Nanobody substitutions against a Leptospiraceae dioxygenase

The target is a dioxygenase from Leptospiraceae: MIIVEGIDYIVIPTGDLDSTVKFYSELFDFETIEERSGEFAIMGLDNVNIKLLQLSGTKGALNDTKSPVISFVLDVDDFTEAIGELESKSIQIVKGPESRDGGEFLHFLDPSGNIIEINYKES

The starting nanobody, numbered sequentially along its chain, is: DVQLQASGGGSVQAGGSLRLSCVASQNVSSFGPLGWYRQVPGSQRERVALIVNDKTYYAGSVEGRFTISRDNAKNSIYLQMNNLKPEDSAVYYCRAKGPEAYWGQGTQVTVSS

Predicted starting complex, target first:
């Protein structure tokens, strides 16, 4: 048995580090915690950390199943405002919006072609 | 203030069609999301169709059967409902989102089997 104390960060493969840092900063207000040019950036938002890992010559996610690499639950009053924000930034929605478990979700692509899920659940 | 008036509801047999209309008192082209929602008594209101920046989105249960559209010249939002099923029976509400959300008063759709 191996005992885990928590999640340090979720690694997200990245094709162009600078543009992807800007993407997560502007879309979700992630702040850079640590950055090594051309190699990686660790970004944080509240209690969630992501590590954008620069990979050369590779486009898209690490897996072939077309599954999201991460899912963010939104604290929004109106999920359609999130859809509007994605569309105003010309972000490609690839699945949804769809109902699920008393709420909604959708999938979109980050600049490196990773599938990202966002969701909202009504109380 | 913005007022929305929904109409076009009614009773229809399964397999039938209805077209809902929603007329706004002001220019709908100035709003962000435009949508149609439905509610069965005792349940939460659910979105069935949405327009954002000329792109349309549908709930899975109505995709391929319902079509949302708008006519900016007439300040109107439409919902074409084809191949209606008994589970589509509900009060349908149009919605326009600007700084605030504005709702129509609803129009009843009843689909009998």
């Amino acid at each position: 048995m191996i005992i885990v104390e928590g999640i340090d960060y979720i690694v997200i493969p990245t094709g162009d580090l600078d543009s992807t840092v800007k993407f997560y900063s502007e879309l979700f207000d992630f702040e850079t915690i640590e950055e090594r040019s051309g190699e990686f950036a660790i970004m944080g938002l509240d209690n969630v950390n992501i590590k954008l890992l620069q990979l050369s010559g590779t486009k898209g996610a690490l897996n072939d199943t077309k599954s999201p690499v991460i899912s963010f639950v939104l604290d929004v009053d109106d999920f359609t405002e999130a859809i509007g924000e994605l569309e105003s930034k010309s972000i490609q929605i690839v699945k949804g919006p769809e109902s699920r478990d008393g709420g909604e979700f959708l999938h979109f692509l980050d600049p490196s072609g990773n599938i990202i899920e966002i969701n909202y659940k009504e109380s | 203030d913005v007022q929305l008036q929904a109409s076009g509801g009614g009773s229809v047999q399964a397999g039938g069609s209805l077209r809902l209309s929603c007329v706004a008192s002001q220019n709908v082209s100035s709003f962000g999301p435009l949508g149609w929602y439905r509610q069965v008594p005792g349940s939460q209101r659910e979105r069935v169709a949405l327009i954002v920046n000329d792109k349309t989105y549908y709930a899975g249960s109505v995709e391929g059967r319902f079509t949302i559209s708008r006519d900016n010249a007439k300040n109107s939002i439409y919902l074409q409902m084809n191949n209606l099923k008994p589970e589509d029976s509900a009060v349908y509400y149009c919605r326009a989102k600007g700084p605030e959300a504005y709702w129509g008063q609803g129009t009843q759709v009843t689909v009998s089997s």

All structures and judgments of binding here are computed predictions, and none has been tested by experiment.

What happens when the nanobody takes P33A, V52L, K97E and G98R together? Its Pro33 rests on target Thr80, Val52 lies against target Ile83, Gly84 and Glu87, Lys97 forms a salt bridge with target Glu81, and Gly98 makes no lasting contact.

This candidate ranks lower, so the starting design remains the parent, the best design so far, on which the next is built. Its placement on the target is too uncertain to assign contacts. Repulsion between the new Glu97 and target Glu81 is plausible, but cannot be separated from the other changes.

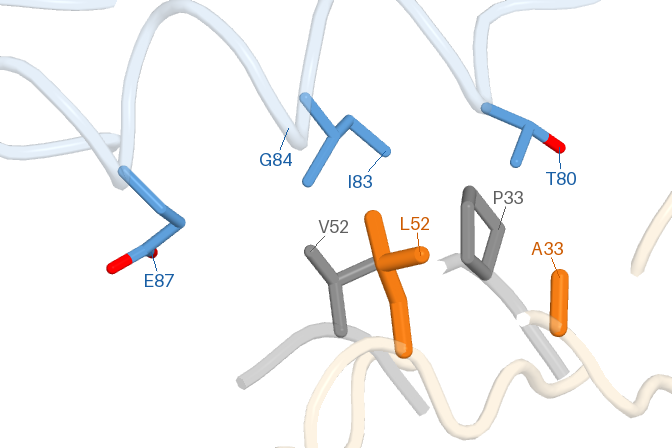
V52L and P33A near target Thr80, Ile83, Gly84 and Glu87, with old side chains in gray, new ones in orange and target residues in blue. In every panel, a dashed line is a polar contact in that particular model; the text follows the consensus of the predictions, so the two can differ.

Does P99S matter, given that this CDR3 proline has no consistent contact with the target?

The ranking is essentially unchanged, and the parent is kept. Ser99 also stays free of the target, which probably explains why the exchange is tolerated.

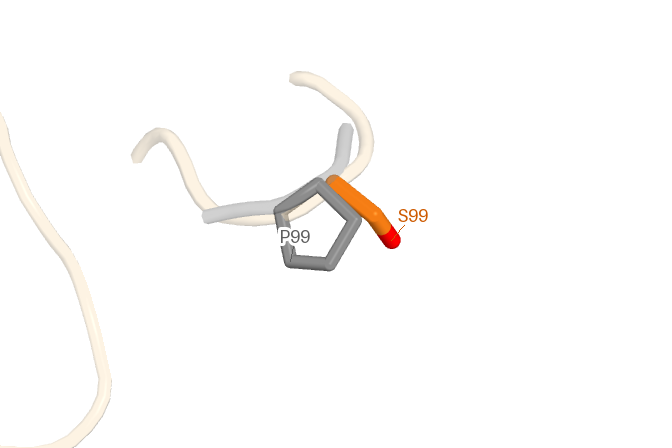
P99S, with no target residue close enough to draw.

How does the nanobody fare with V52Y, N53K, K55H and G98A? In CDR2, Val52 lies on the target helix, Asn53 grazes target Glu87 and Ser88, and Lys55 forms a salt bridge with that same glutamate. Gly98 has no regular partner.

It is a poorer predicted binder, with no reliable bound arrangement. Tyrosine may be too large to sit against the helix, and a mostly neutral histidine would replace lysine's charge poorly, though neither is tested alone.

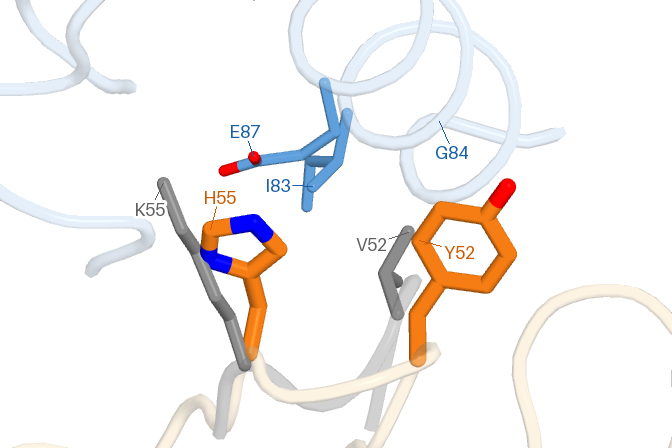
V52Y and K55H overlaid on the parent's pose, with target Ile83, Gly84 and Glu87.

What does K55Q do by itself? The nanobody's Lys55 both leans on target Glu87 and pairs with its charge.

The substitution is predicted to diminish binding, and the new contacts cannot be established. Glutamine can form hydrogen bonds but not a salt bridge, so the charge appears useful in this parent.

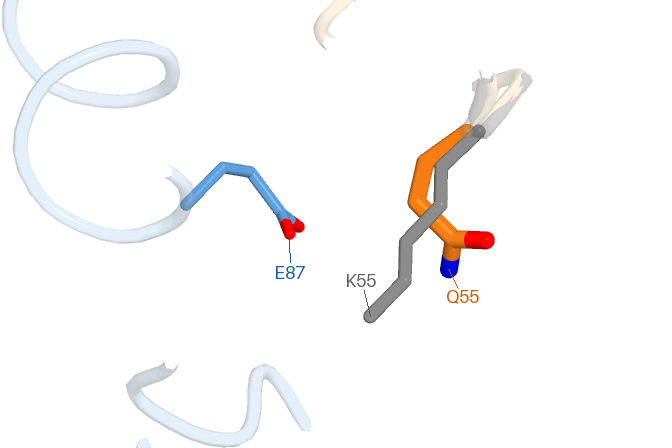
K55Q superimposed on the parent's pose beside target Glu87.

Where does a candidate with P33F, V52A, D54G and K97W rank? Nanobody residues Pro33, Val52 and Lys97 meet the target helix around Thr80, Ile83 and Glu81 respectively, while Asp54 has no persistent contact.

It ranks lower than the parent and cannot be placed with confidence. Possible costs include aromatic bulk near the start of the helix, less nonpolar surface at position 52 and the loss of lysine's charge.

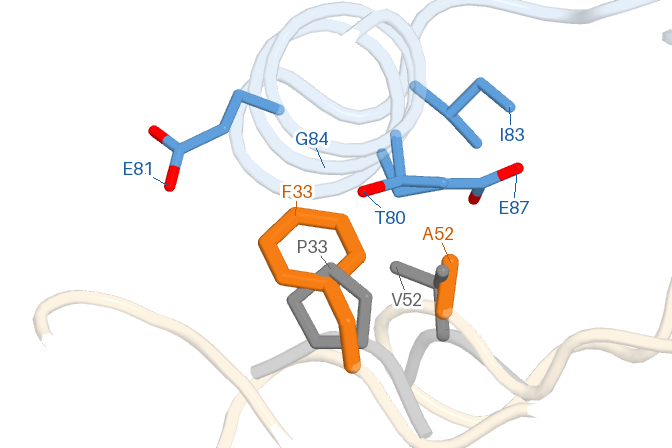
P33F and V52A on the parent's pose, with target Thr80, Glu81, Ile83, Gly84 and Glu87.

What follows from L50T, where the CDR2 leucine sits against target Thr80 and Ile83?

A poorer predicted binder results, with no well-defined position on the target. Threonine is shorter and more polar than leucine, so it probably covers this nonpolar patch less well.

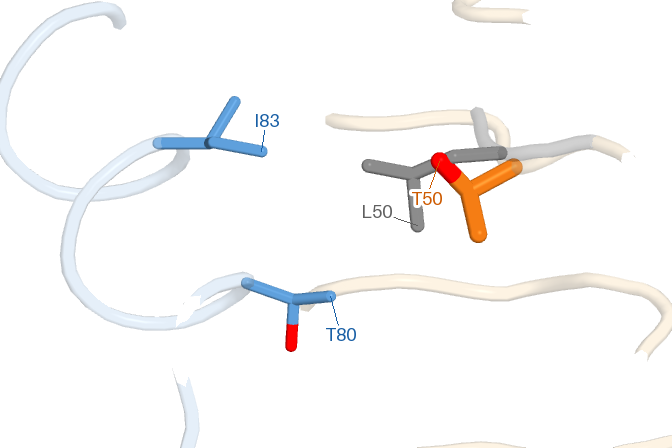
L50T laid onto the parent's pose, with target Thr80 and Ile83.

How do P33L, T56I, K97W and G98R act together? The nanobody's Pro33 touches target Thr80 and its Lys97 pairs with target Glu81, whereas Thr56 and Gly98 lack regular partners.

They are predicted to diminish binding, and no dependable complex emerges. Tryptophan cannot keep the salt bridge and leucine may crowd target Thr80, but the share of each substitution is unknown.

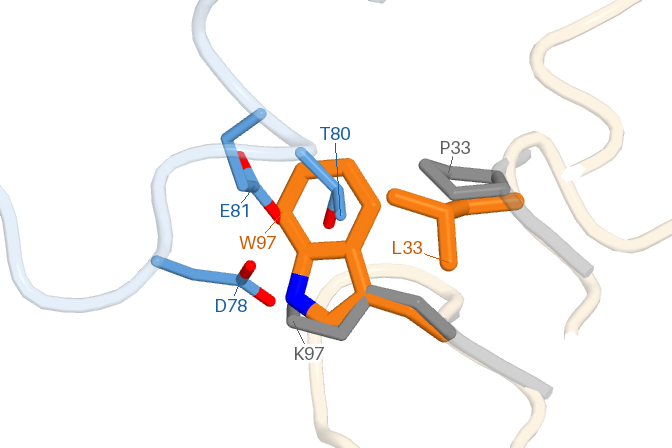
K97W and P33L overlaid on the parent's pose near target Asp78, Thr80 and Glu81.

What is the effect of P33S alone, replacing the CDR1 proline that rests on target Thr80?

The candidate is a better predicted binder and becomes the parent. Ser33 still touches target Thr80 and now hydrogen bonds to it. Elsewhere, nanobody Asn53 gains a hydrogen bond to target Glu87, and the backbone of nanobody Gly60 gains one to target Glu98. The nanobody's Lys97 shifts its packing from target Glu81 to Asp78 while keeping its salt bridge, and its Arg47 leaves target Thr80. A small polar residue seems to suit the threonine, and may let the whole interface settle differently.

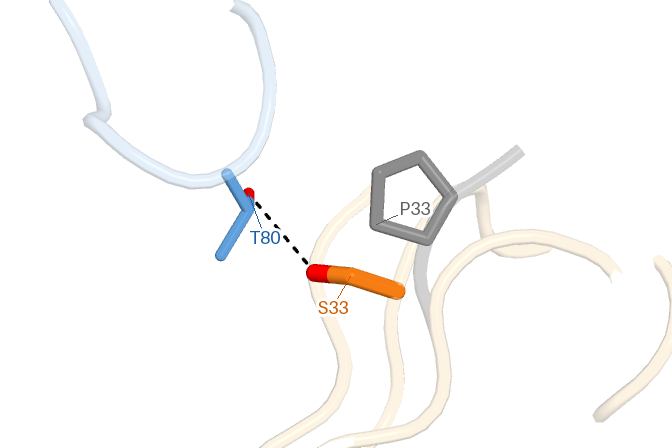
P33S beside target Thr80.

With Ser33 in place, what does G98R do? This CDR3 glycine makes no lasting contact with the target.

The candidate ranks far lower, and its bound position is uncertain. The contacts do not explain this. The loop may need glycine's small size or backbone freedom, and extra positive charge is evidently no guarantee of a gain against an acidic surface.

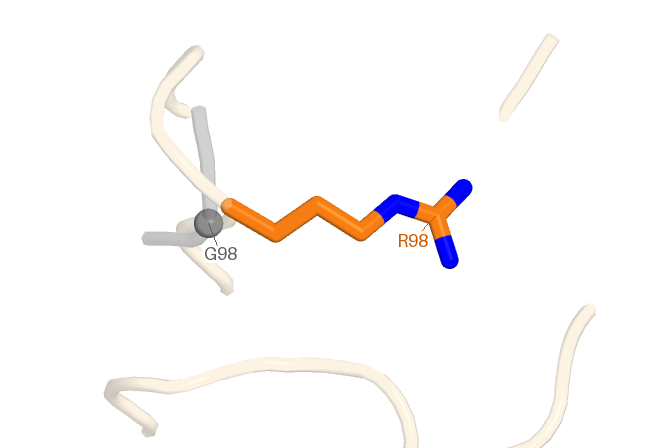
G98R, with no target residue near enough to be shown.

What comes of combining G32A, K55Q, A59P and P99S? The nanobody's Gly32 and Pro99 have no consistent contacts, Lys55 now simply lies against target Glu87, and Ala59 brushes target Glu98.

This combination is predicted to boost binding greatly, and all four substitutions pass into the new parent. Pro59 sits against target Glu98, Gln55 keeps the contact with target Glu87, Ala32 just reaches target Thr80, and Ser99 remains free. Nanobody Leu50 also moves from target Thr80 to Pro97. Proline may add contact while stiffening the backbone, but no one substitution can take the credit. K55Q was unfavorable alone in the starting design, so its cost is either outweighed or absent here.

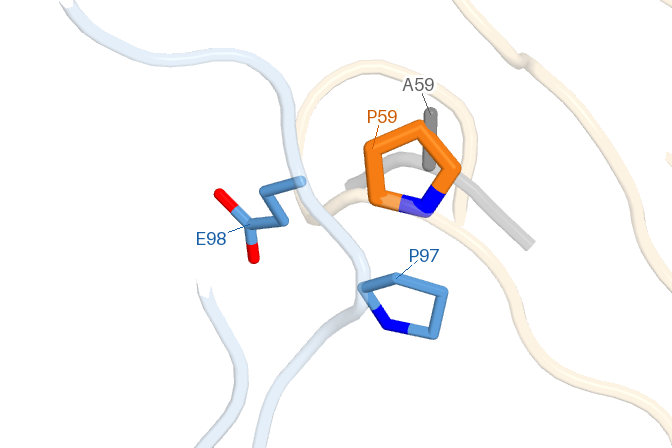
A59P with target Pro97 and Glu98.

How does this parent respond to A32P, Q55K, P59A and K97W? Its Ala32 grazes target Thr80, Gln55 and Pro59 touch target Glu87 and Glu98, and Lys97 lies along target Asp78 while pairing with Glu81.

The result is a far poorer predicted binder whose contacts cannot be assigned. Two substitutions undo part of the previous set, and the others constrain CDR1 and remove a salt bridge, so several causes are possible.

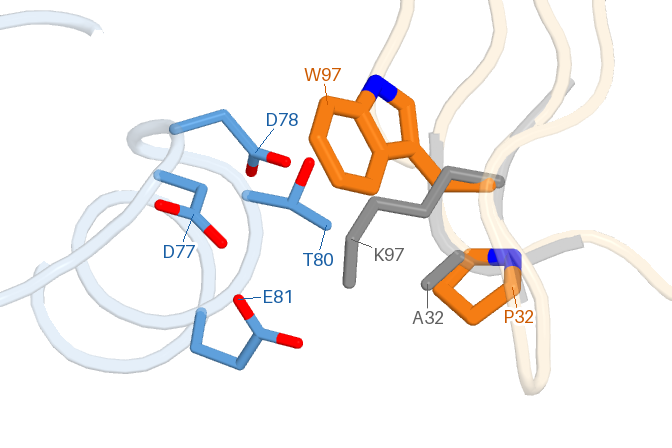
K97W and A32P on the parent's pose, with target Asp77, Asp78, Thr80 and Glu81.

What about A32V, L50F, V52S and R95M? In the parent, Ala32 is at the edge of target Thr80, Leu50 meets target Pro97, Val52 meets target Ile83 and Glu87, and Arg95 forms a salt bridge with target Asp78.

This candidate ranks far lower and finds no convincing placement. Methionine cannot pair with the aspartate's charge, and serine offers the helix less nonpolar surface. Added bulk at positions 32 and 50 may also contribute.

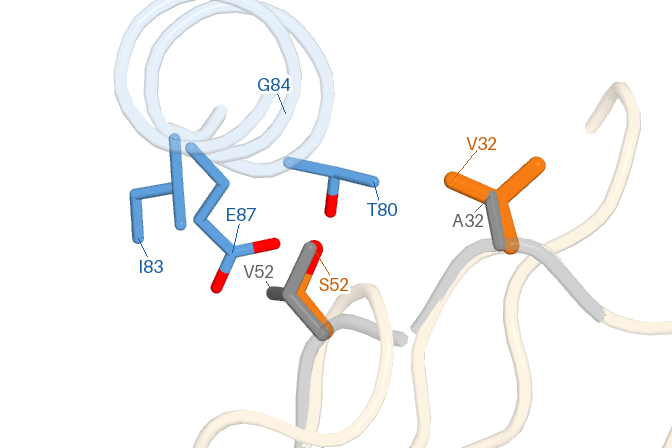
V52S and A32V superimposed on the parent's pose, with target Thr80, Ile83, Gly84 and Glu87.

Which way do S33P, L50I, Y57W and R95K move the prediction? The nanobody's Ser33 hydrogen bonds to target Thr80, Leu50 touches target Pro97, and Arg95 pairs with target Asp78. Its Tyr57 nestles among target Ile83, Ile93 and Pro97 and hydrogen bonds to Glu87.

They are predicted to diminish binding sharply, leaving the interface unresolved. Three of the exchanges look conservative, yet they alter shape or reach, and tryptophan lacks tyrosine's hydroxyl. Reversing the favorable P33S probably adds to the cost.

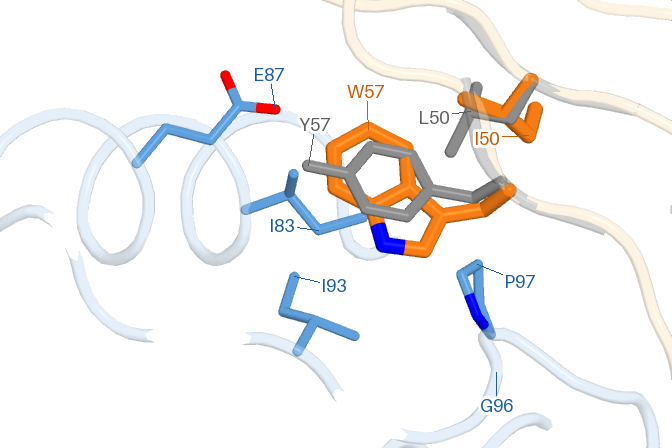
Y57W and L50I laid onto the parent's pose, with target Ile83, Glu87, Ile93, Gly96 and Pro97.

How does a candidate carrying S33F, Q55K, P59A and K97W compare? The replaced residues contact target Thr80, Glu87, Glu98 and the acidic pair Asp78 and Glu81, respectively.

It is a much poorer predicted binder, without a trustworthy bound structure. The aromatic residues remove a hydroxyl and a charge that both had partners. Every candidate with K97W has ranked lower, which is suggestive, although other substitutions always accompany it.

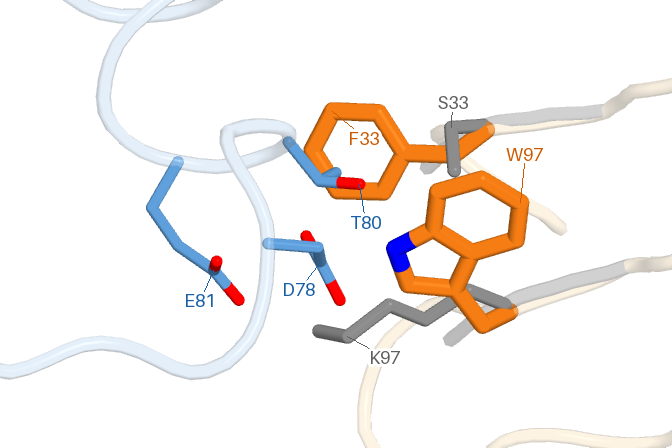
K97W and S33F overlaid on the parent's pose near target Asp78, Thr80 and Glu81.

What happens with L50E, Q55M, Y57W and K97R? The parent's Leu50 and Tyr57 share target Pro97, its Gln55 and Tyr57 both meet target Glu87, and its Lys97 engages target Asp78 and Glu81.

The candidate ranks far lower, and where it would sit is unclear. Glutamate brings a negative charge to a nonpolar patch on an otherwise acidic site, a likely penalty. Arginine preserves the charge at position 97, but its own effect is hidden among the rest.

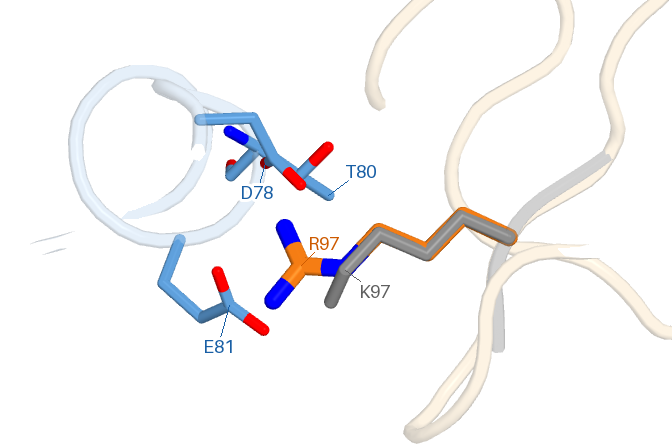
K97R on the parent's pose, with target Asp78, Thr80 and Glu81.

What does S33T change, given that the nanobody's serine touches target Thr80 and hydrogen bonds to it?

This substitution is predicted to diminish binding greatly, and no reliable contacts can be read. Threonine keeps the hydroxyl but adds a methyl branch next to the backbone, which suggests that there is very little spare room here.

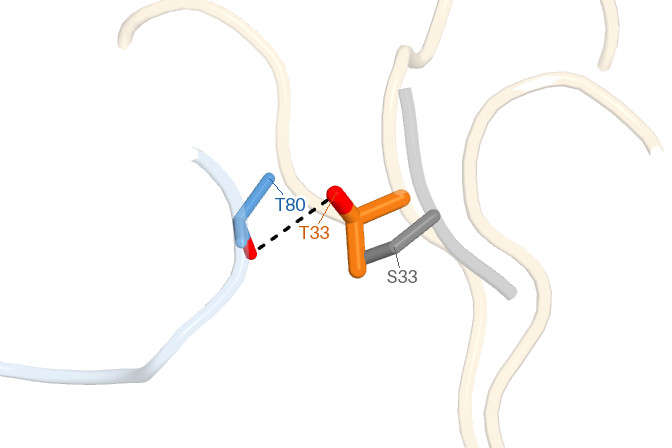
S33T next to target Thr80.

Where do A32L, N53T, Y57M and R95T leave the nanobody? Its Ala32 skims target Thr80, Asn53 and Tyr57 hydrogen bond to target Glu87, and Arg95 pairs with target Asp78. The tyrosine ring also covers target Ile83, Ile93 and Pro97.

They make it a far poorer predicted binder with no settled orientation. Losing the ring, its hydroxyl and the arginine's charge together could weaken both ends of the helix contact, though the causes are not isolated.

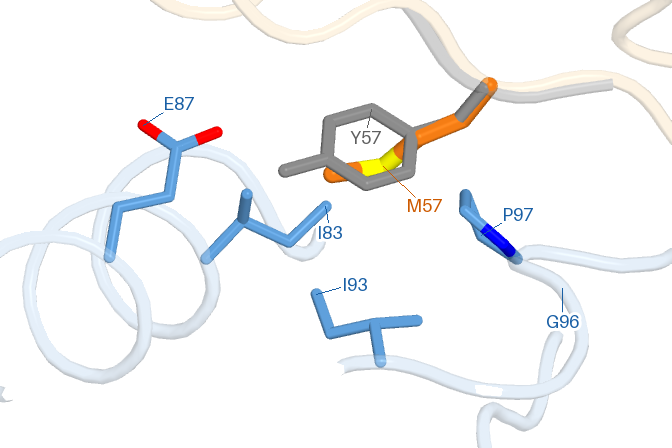
Y57M superimposed on the parent's pose, with target Ile83, Glu87, Ile93, Gly96 and Pro97.

How does L50M fare, when the parent's leucine lies against target Pro97?

It ranks higher and is kept. Met50 lies against target Thr80 and Ile83, the patch that leucine touched in the starting design. A long, flexible, nonpolar side chain probably reaches the helix more easily in this arrangement, consistent with the earlier decline on shortening it to threonine.

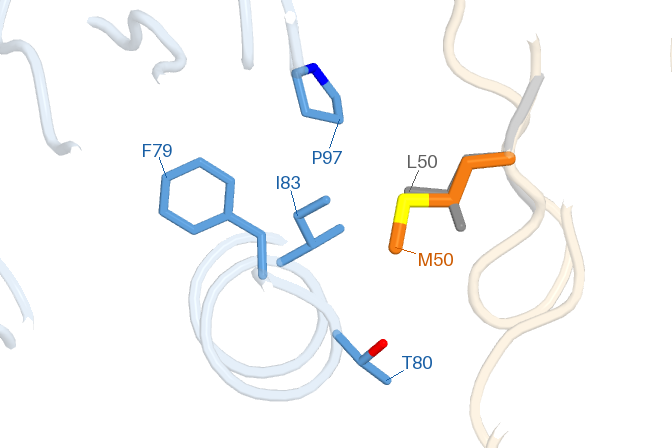
L50M with target Phe79, Thr80, Ile83 and Pro97.

The best design overall carries G32A, P33S, L50M, K55Q, A59P and P99S. It is a far better predicted binder than the start, with a confidently modelled interface, and its sequence is: DVQLQASGGGSVQAGGSLRLSCVASQNVSSFASLGWYRQVPGSQRERVAMIVNDQTYYPGSVEGRFTISRDNAKNSIYLQMNNLKPEDSAVYYCRAKGSEAYWGQGTQVTVSS

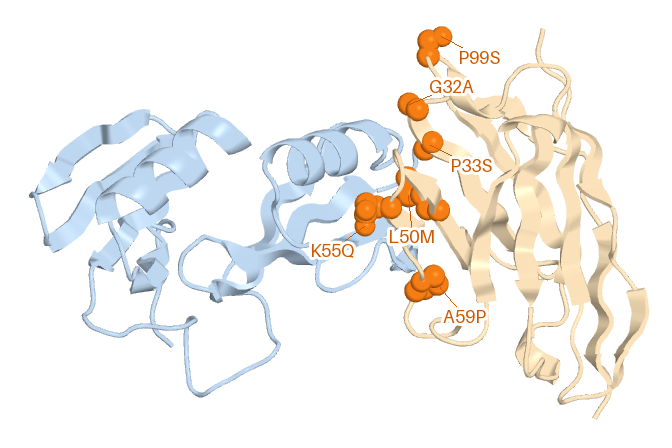
The whole final complex, with the target in pale blue, the nanobody in pale orange and side chains that differ from the start as orange spheres.

Against this target, the predictions favor a nonpolar center surrounded by partners for acidic residues. At the center, the binder's flexible Met50, compact Val52 and aromatic Tyr57 gather around target Ile83, with the tyrosine extending to target Ile93 and Pro97. Beside them, a small, unbranched Ser33 hydrogen bonds to target Thr80. Serine at 33 and methionine at 50 have the most direct support, since each improves the ranking alone.

Around that center, the favored binder keeps positive side chains at Arg47, Arg95 and Lys97, facing target Glu104, Asp78 and Glu81 respectively. Its Asn53 and Tyr57 hydrogen bond to target Glu87, with Gln55 alongside. Its Pro59 and the Gly60 backbone meet target Glu98, and its Gln44 hydrogen bonds to the backbone of target Gly102.

The predictions argue against branching at binder position 33, a short polar residue at 50 and arginine in place of Gly98. On the weaker evidence of combined substitutions, they also discourage bulk at 33, a negative charge at 50, replacing Val52 or Tyr57, and giving up the positive charges at 95 and 97.